# Reading a nanobody interface on a ketosteroid isomerase-like enzyme

Start with the target phenylalanine that sits on a strand with the nanobody's CDR3 side chains gathered around it. It belongs to a ketosteroid isomerase-like enzyme from Cyanophyceae, at a site that mixes aromatic rings, loop prolines and acidic residues.

Target sequence: MNTEWQNRIQEYCEAWTTDSGCPNFDRLETFYAMDSDVVIYDSLPPLEGFTGFAQMRSIYPGLLRLTVSPNQDLQVKLLADGQVAVTAFTSHMAYRFEDGNEFKVNARHTDVWEKRNNQWLIVHEHPSTVINPSRIE

Starting nanobody: QVQLQESGGGLVQPGGSLRLSCAASGSISDFLLIGWYRQPPGKQREWVATIFYDGTISYADSVKGRFAISRDNAKNTVYLQMNDLKPEDTAVYYCNAIRGLRVSWGQGTQVTVSS

Here is the predicted structure of the unmutated complex.
Amino acid sequence: MNTEWQNRIQEYCEAWTTDSGCPNFDRLETFYAMDSDVVIYDSLPPLEGFTGFAQMRSIYPGLLRLTVSPNQDLQVKLLADGQVAVTAFTSHMAYRFEDGNEFKVNARHTDVWEKRNNQWLIVHEHPSTVINPSRIE
Amino acid sequence: QVQLQESGGGLVQPGGSLRLSCAASGSISDFLLIGWYRQPPGKQREWVATIFYDGTISYADSVKGRFAISRDNAKNTVYLQMNDLKPEDTAVYYCNAIRGLRVSWGQGTQVTVSS
Repeated sequence: MNTEWQNRIQEYCEAWTTDSGCPNFDRLETFYAMDSDVVIYDSLPPLEGFTGFAQMRSIYPGLLRLTVSPNQDLQVKLLADGQVAVTAFTSHMAYRFEDGNEFKVNARHTDVWEKRNNQWLIVHEHPSTVINPSRIE
Repeated sequence: QVQLQESGGGLVQPGGSLRLSCAASGSISDFLLIGWYRQPPGKQREWVATIFYDGTISYADSVKGRFAISRDNAKNTVYLQMNDLKPEDTAVYYCNAIRGLRVSWGQGTQVTVSS
């Protein structure tokens, strides 16, 4: 049922959302596979991303604010007899930095999930964005 | 962690020109933005100009038409050409950059416009 996946994606986006400059990485850890070769691409320049959740956690700086607001367009495709899921959705994201700059982006999110011990874990993540930067006065 | 170093400040007479440089320790093609700010004596730091990674440029109203920001990706350097300088342009000028989710600042260069 797509309701379970809709709830999972909502909770995933909430775990990224922060007013304290740091996403809830303890909560996010429950969504990612801990394999050292999981590719997690970034949504802002330099667009390099991370290899492994531990790397992402270790170098993520504090922001003033990050908001991830998913749209109601989630698609889920099950593969490998229900052991792999590909999720696709779009979101509105907003970043606020300490120097007063704010960026709002529209993002497409593709995640590949693997079912391990009856839990869904991200094994590959690729967002793509259109960035329309502006200086906030 | 990106390191930024400003240079090119100095003493200049009203109506004169200066060119500030902001040298980066890494490739500036990777930056979301690089900007210039200034802190006049006894005042809060204020925004001057920004160049974004897509080439979009914005200026504060007080410098528009007199200042020009540009970049040289091969030299990992951003410039601020300041023309028709006025006493109110006297300040410490700072560059900053955003790369990924980190904001980095230079140490500043003094610009003094005085007769």

All structures and outcomes here are computed rather than measured. Numbering runs sequentially along each chain, with no antibody scheme. Mutations are always in the binder, and each trial is compared with the reference, the best design so far.

## The aromatic patch and neighboring loops

Trial 1 evaluates L32→I + F52→L + L101→I, and this binder is predicted to bind more weakly than the reference. Originally, L32 in CDR1 touches target P45 and F103, F52 in CDR2 meets target F103 and P133, and L101 in CDR3 lies against target Y60, Y95 and F97. The variant has no reliable pose. All the replacements are hydrophobic, so shape may matter.

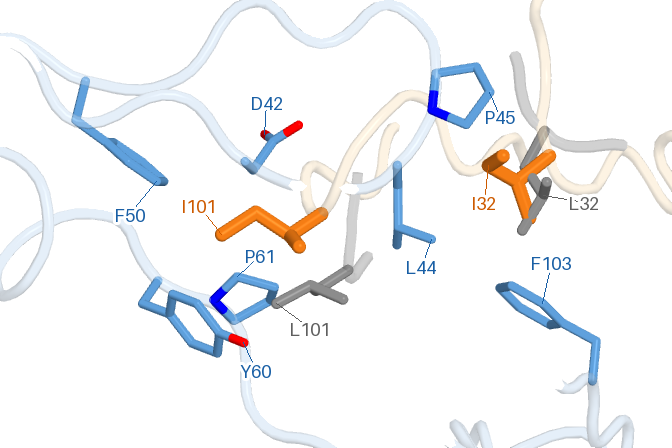
L101→I and L32→I near target P45, Y60 and F103, with old side chains gray, new ones orange and target residues blue. These views use one predicted model apiece and draw its polar contacts as dashes; the discussion ignores those that don't recur across predictions.

In trial 2, introducing L33→H + D54→V impairs predicted binding. L33 in CDR1 rests against target N101 and F103, while D54 in CDR2 has no steady partner. The variant cannot be placed with confidence, leaving the cause open.

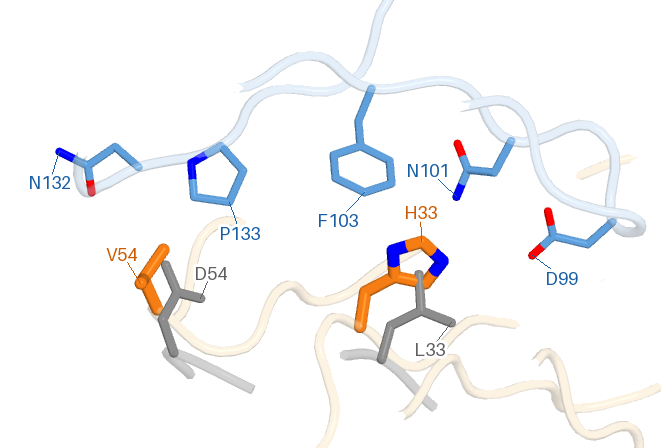
L33→H and D54→V near target N101, F103 and P133.

For trial 3, R99→F + L101→E, the computed binding call is a large loss. R99 in CDR3 lies on target P46 and forms a salt bridge with target E48. No dependable pose emerges, but phenylalanine cannot keep that bridge, and glutamate would bring charge among aromatic rings.

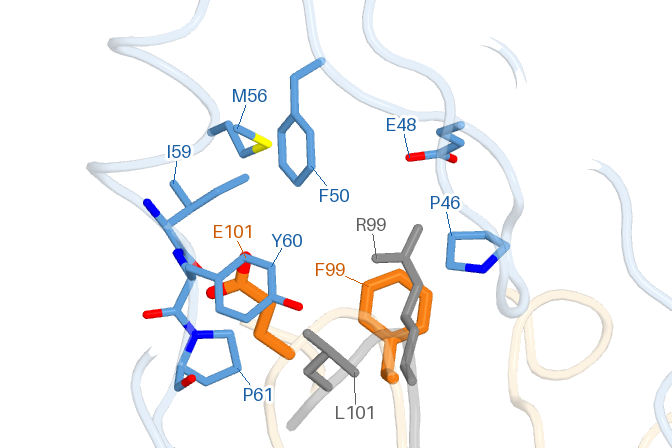
L101→E and R99→F overlaid on the reference pose, near target P46, E48 and Y60.

With L33→Q + D54→V + R102→S in trial 4, binding is expected to weaken. This alters the positions from trial 2 plus R102, a CDR3 residue touching target P61. The new contacts are uncertain, and although both trials share D54→V, neither isolates it.

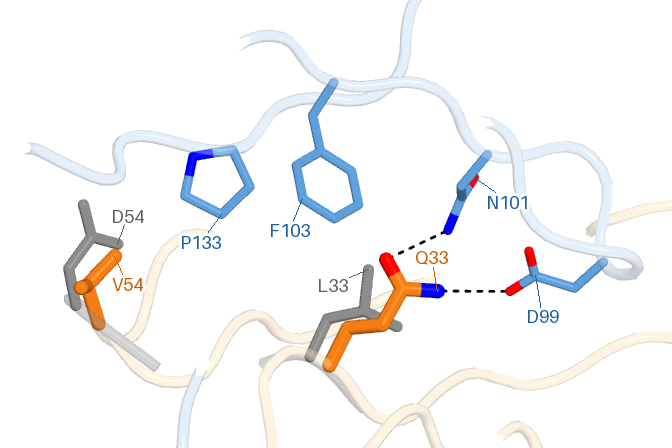
L33→Q and D54→V near target D99, N101 and F103.

Trial 5 evaluates L101→I + R102→K, giving stronger predicted binding than the reference. Residue 101 moves from the aromatic rings to target I59, P61 and L63, adding a backbone hydrogen bond with target G62. Residue 102 stays positive and shifts from target P61 to I59. CDR3 may fit this loop better, and both mutations carry forward.

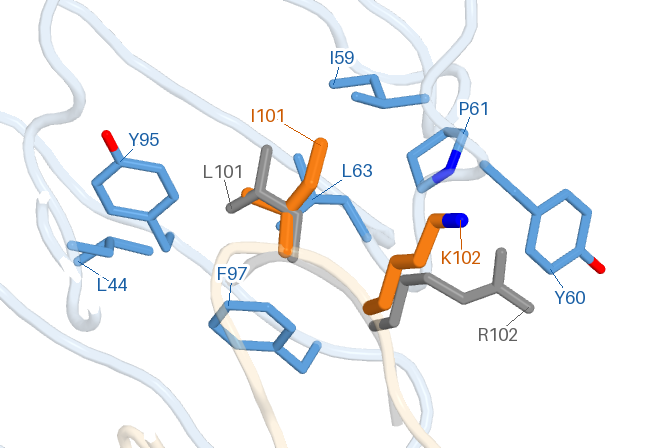
L101→I and R102→K near target I59, P61 and L63.

Introducing L32→I + G100→F in trial 6 impairs modelled binding. Residue 32 keeps target F103 but trades target P45 and F97 for L44. In CDR3, F100 touches target P46, replacing glycine's backbone hydrogen bond with target P45. Binder R99 also loses its salt bridge, and framework Y37 its bond to target D99, suggesting a disturbance that spreads.

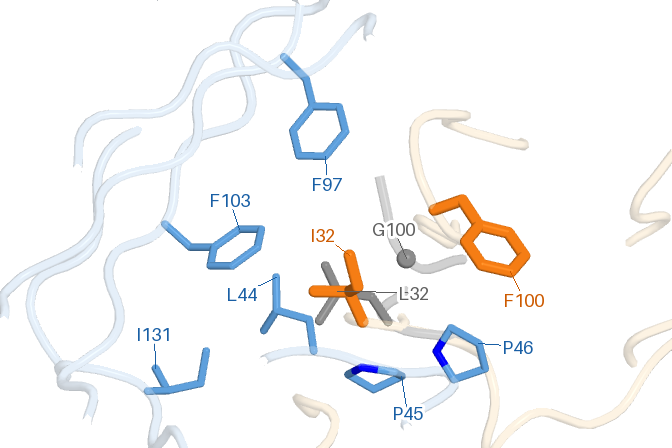
L32→I and G100→F near target L44, P45, P46 and F103.

## Around the target's acidic residues and R135

The prediction for trial 7, L32→R + N96→S, is a large loss of binding. L32 sits among target P45, F97 and F103, and N96 in CDR3 hydrogen-bonds to target D99. Arginine plausibly suits that nonpolar patch poorly, though there is no trustworthy pose to check.

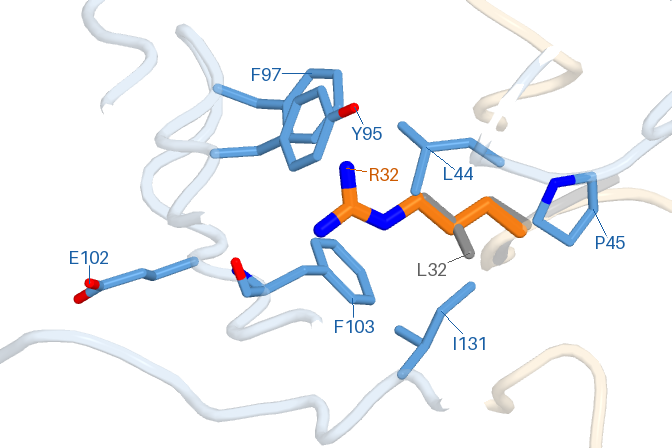
L32→R overlaid on the reference pose, near target P45, F97 and F103.

If F52→M + N96→D is introduced, as in trial 8, binding is expected to improve. Flexible, nonpolar M52 retains the contacts with target F103 and P133. D96 still touches target D99 but exchanges a hydrogen bond for a close approach of like charges. These contacts do not explain the gain. Both mutations join the reference.

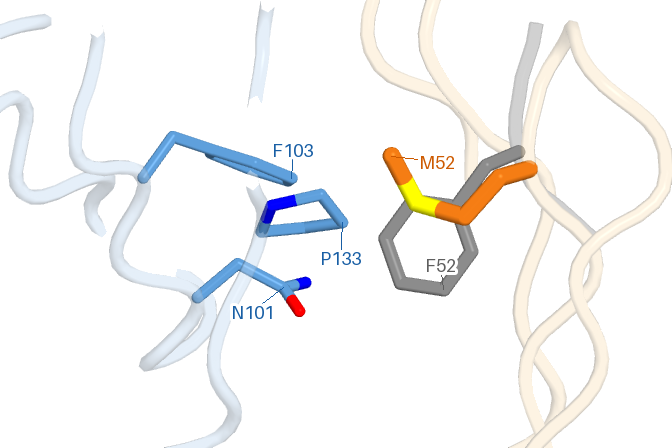
F52→M near target N101, F103 and P133.

Trial 9 evaluates D30→N + V103→D, and predicted binding is far weaker. D30 in CDR1 touches target P46, while V103 in CDR3 lies along target F97, E98 and D99. The new pose is unresolved, but an aspartate beside those acidic residues would probably be repelled.

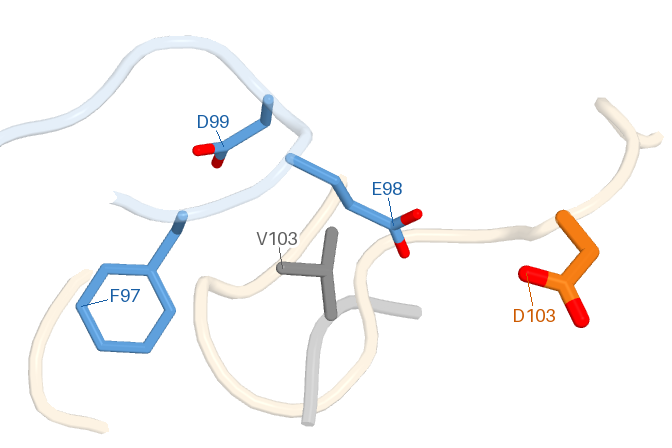
V103→D overlaid on the reference pose, near target F97, E98 and D99.

In trial 10, D30→A + R99→N sharply impairs computed binding. Both original residues touch target P46, and the variant has no convincing placement. Short, neutral asparagine cannot form the salt bridge to target E48, a likely cost shared with trial 3.

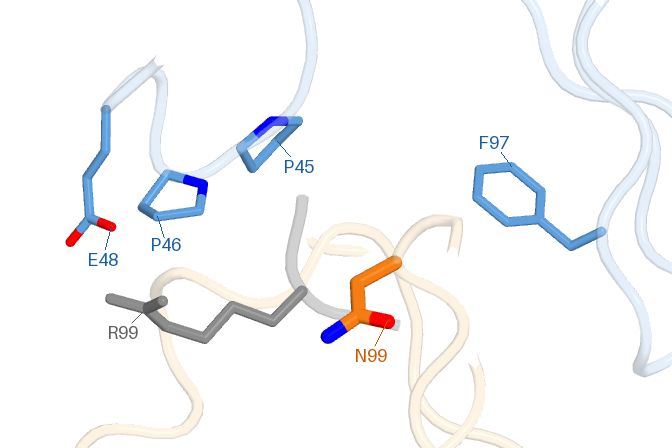
R99→N overlaid on the reference pose, near target P46 and E48.

The modelled binding call for trial 11, L33→Y + V103→I, is a large loss. Residue 33 leaves target N101 and F103 for F97, while residue 103 leaves target F97, E98 and D99 for P61 and L63. The binder seems to reseat itself, perhaps to accommodate the larger side chains.

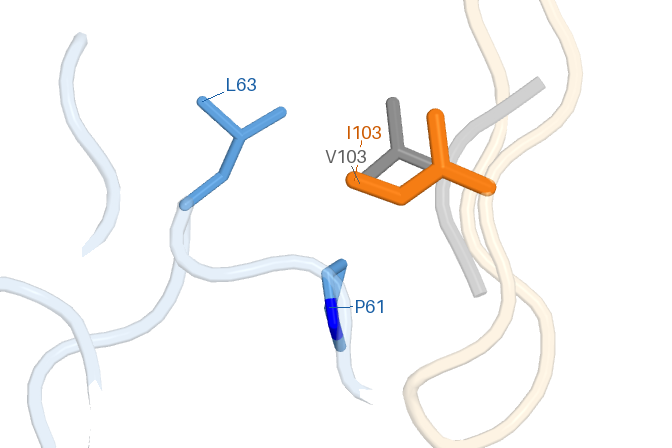
V103→I near target P61 and L63, with the old binder overlaid on the new pose.

With L33→Y + T50→Q + V103→I in trial 12, binding is predicted to improve. T50 in CDR2 has no steady contact, whereas the longer Q50 hydrogen-bonds to target R135. Y33 bonds to that arginine too and touches target N101, while I103 keeps valine's partners.

Only T50→Q separates this variant from trial 11, so it makes the difference in this combination, possibly by holding the binder in register. All three mutations are kept.

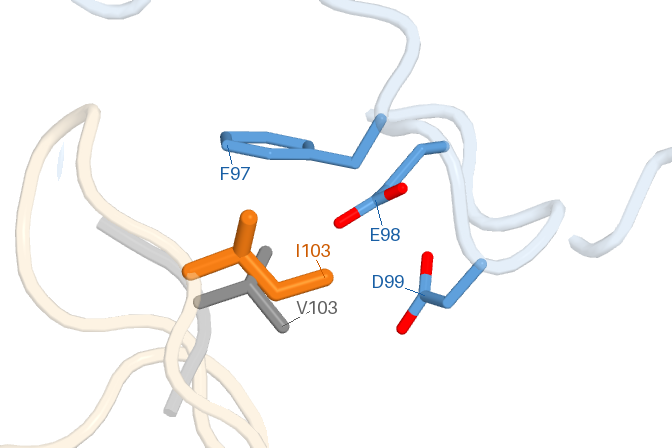
V103→I near target F97, E98 and D99.

## CDR1, CDR3 and the proline-bearing loops

Trial 13 evaluates R99→N + I101→A, which is predicted to bind far more weakly. In this reference, I101 only grazes its neighbors, including target I59, Y95 and F97, while R99 still pairs with target E48. The variant's pose is uncertain, but losing that pair is again a likely cause.

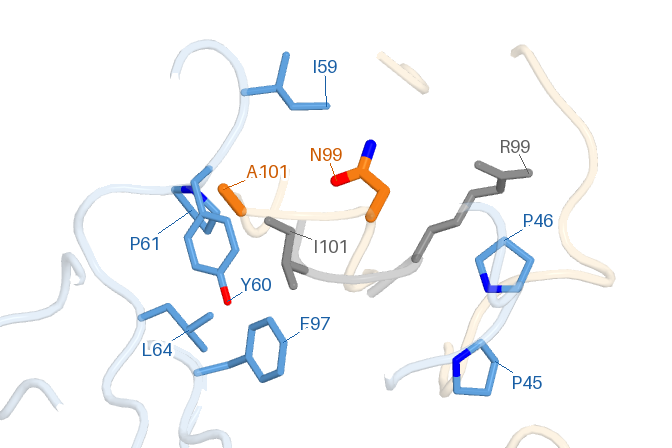
I101→A and R99→N overlaid on the reference pose, near target P46, Y60 and F97.

Introducing G100→S + I101→L in trial 14 impairs predicted binding. S100 keeps the backbone bond to target P45 and adds a hydrogen bond to target D42. L101 replaces glancing contacts with packing against target L44, F50, Y60 and Y95. These look like gains, so the contacts leave the result unexplained.

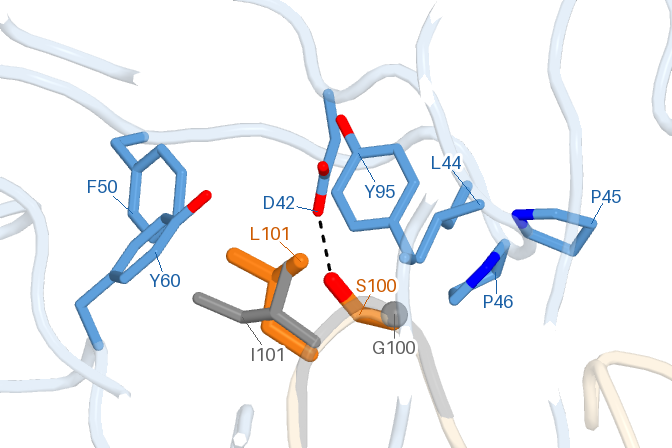
I101→L and G100→S near target D42, P45, Y60 and Y95.

For trial 15, D30→A + F31→M + I101→A, the computed binding call is a gain. A30 stays on target P46, and M31 in CDR1 brushes target P45, where F31 has no steady contact. A101 settles against target Y60 and Y95.

Nearby, binder K102 gains a hydrogen bond to target S58, and binder I103 a backbone bond to target P61. The smaller residue 101 may let CDR3 sit closer, though its effect is not isolated. All three mutations carry forward. D30→A and I101→A each appeared earlier with R99→N, which strengthens the suspicion against that mutation.

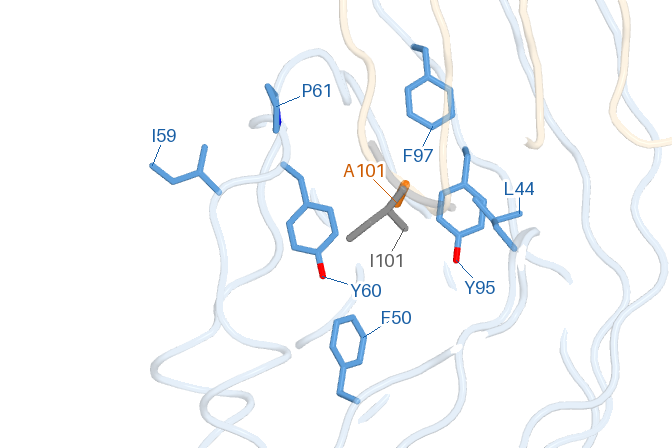
I101→A near target Y60, Y95 and F97.

If M31→L + L32→I + A101→F is introduced, as in trial 16, binding is expected to weaken greatly. Residue 31 still skims target P45, and F101 adds target L44, F97 and a backbone bond to G62. However, I32 loses target P45 and I131, and binder Y33 and Y37 lose their hydrogen bonds to target R135. The extra packing may come at the expense of fit elsewhere.

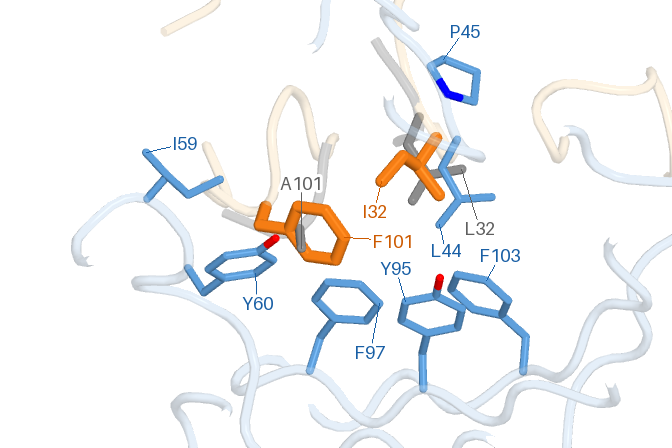
A101→F and L32→I near target L44, Y60, F97 and F103.

Trial 17 evaluates Y53→N + R99→G + K102→S, giving far weaker modelled binding. Y53 in CDR2 contacts target P45 and I131, hydrogen-bonding to the latter's backbone. R99 pairs with target E48, and K102 reaches target S58, Y60 and P61. No reliable pose remains, plausibly because the replacements are too short for those roles.

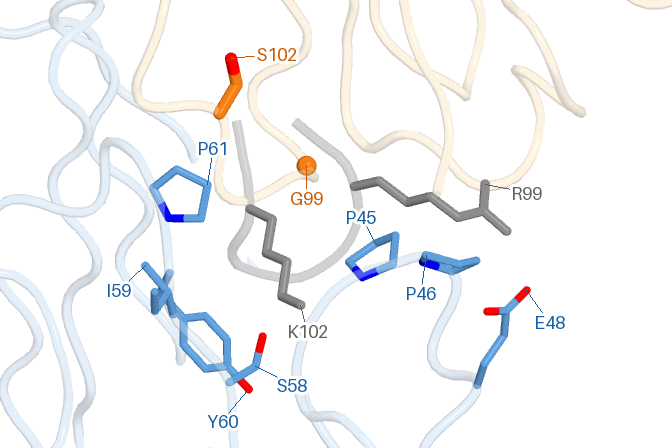
K102→S and R99→G overlaid on the reference pose, near target E48, S58 and P61.

In trial 18, D96→I + K102→I impairs predicted binding. I96 touches target D99 without aspartate's like charge. I102 lies against target I59 and P61 but lacks lysine's hydrogen bond to target S58, a loss that may outweigh any relief at position 96.

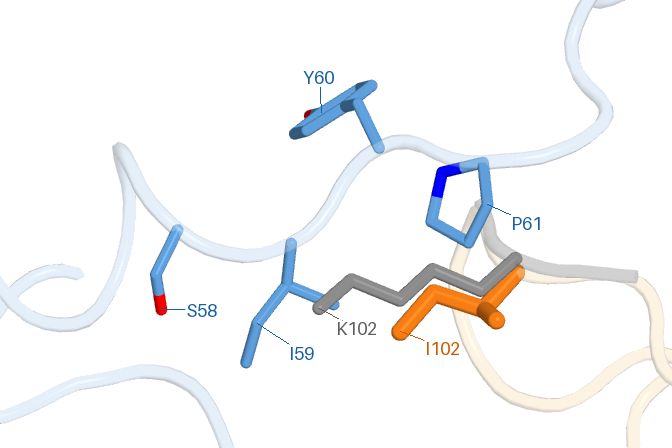
K102→I near target S58, I59, Y60 and P61.

## The whole interface

The best design overall comes from trial 15 and is predicted to bind far better than the start, with a confidently modelled interface. It carries D30→A + F31→M + L33→Y + T50→Q + F52→M + N96→D + L101→A + R102→K + V103→I.

Final nanobody: QVQLQESGGGLVQPGGSLRLSCAASGSISAMLYIGWYRQPPGKQREWVAQIMYDGTISYADSVKGRFAISRDNAKNTVYLQMNDLKPEDTAVYYCDAIRGAKISWGQGTQVTVSS

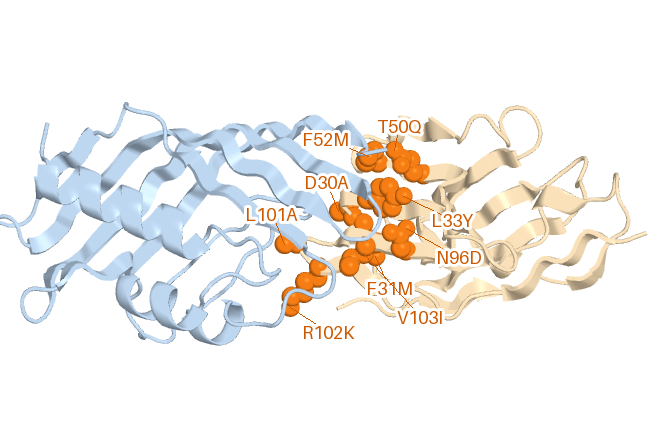
The final complex, with the target pale blue, the binder pale orange and side chains that differ from the start as orange spheres.

The predictions favor a nonpolar center, with binder L32, M52, Y53, I98 and I103 covering target P45, F97, F103, I131 and P133. Around it they favor polar groups with enough reach: binder R99 for target E48, binder Y33 together with Q50 for target R135, and binder K102 for target S58. Framework Y37 and W105 hydrogen-bond to target D99 and E98. Small residues at binder positions 100 and 101 suit the final arrangement, where the CDR3 backbone bonds to target P45 and P61.

The predictions disfavor replacing binder L32 or R99, enlarging G100, placing an acid at 101 or 103, and putting phenylalanine at 101. Each warning is an inference from combined mutations. Check the whole interface after a change, because added contacts at one position can come with weaker predicted binding overall.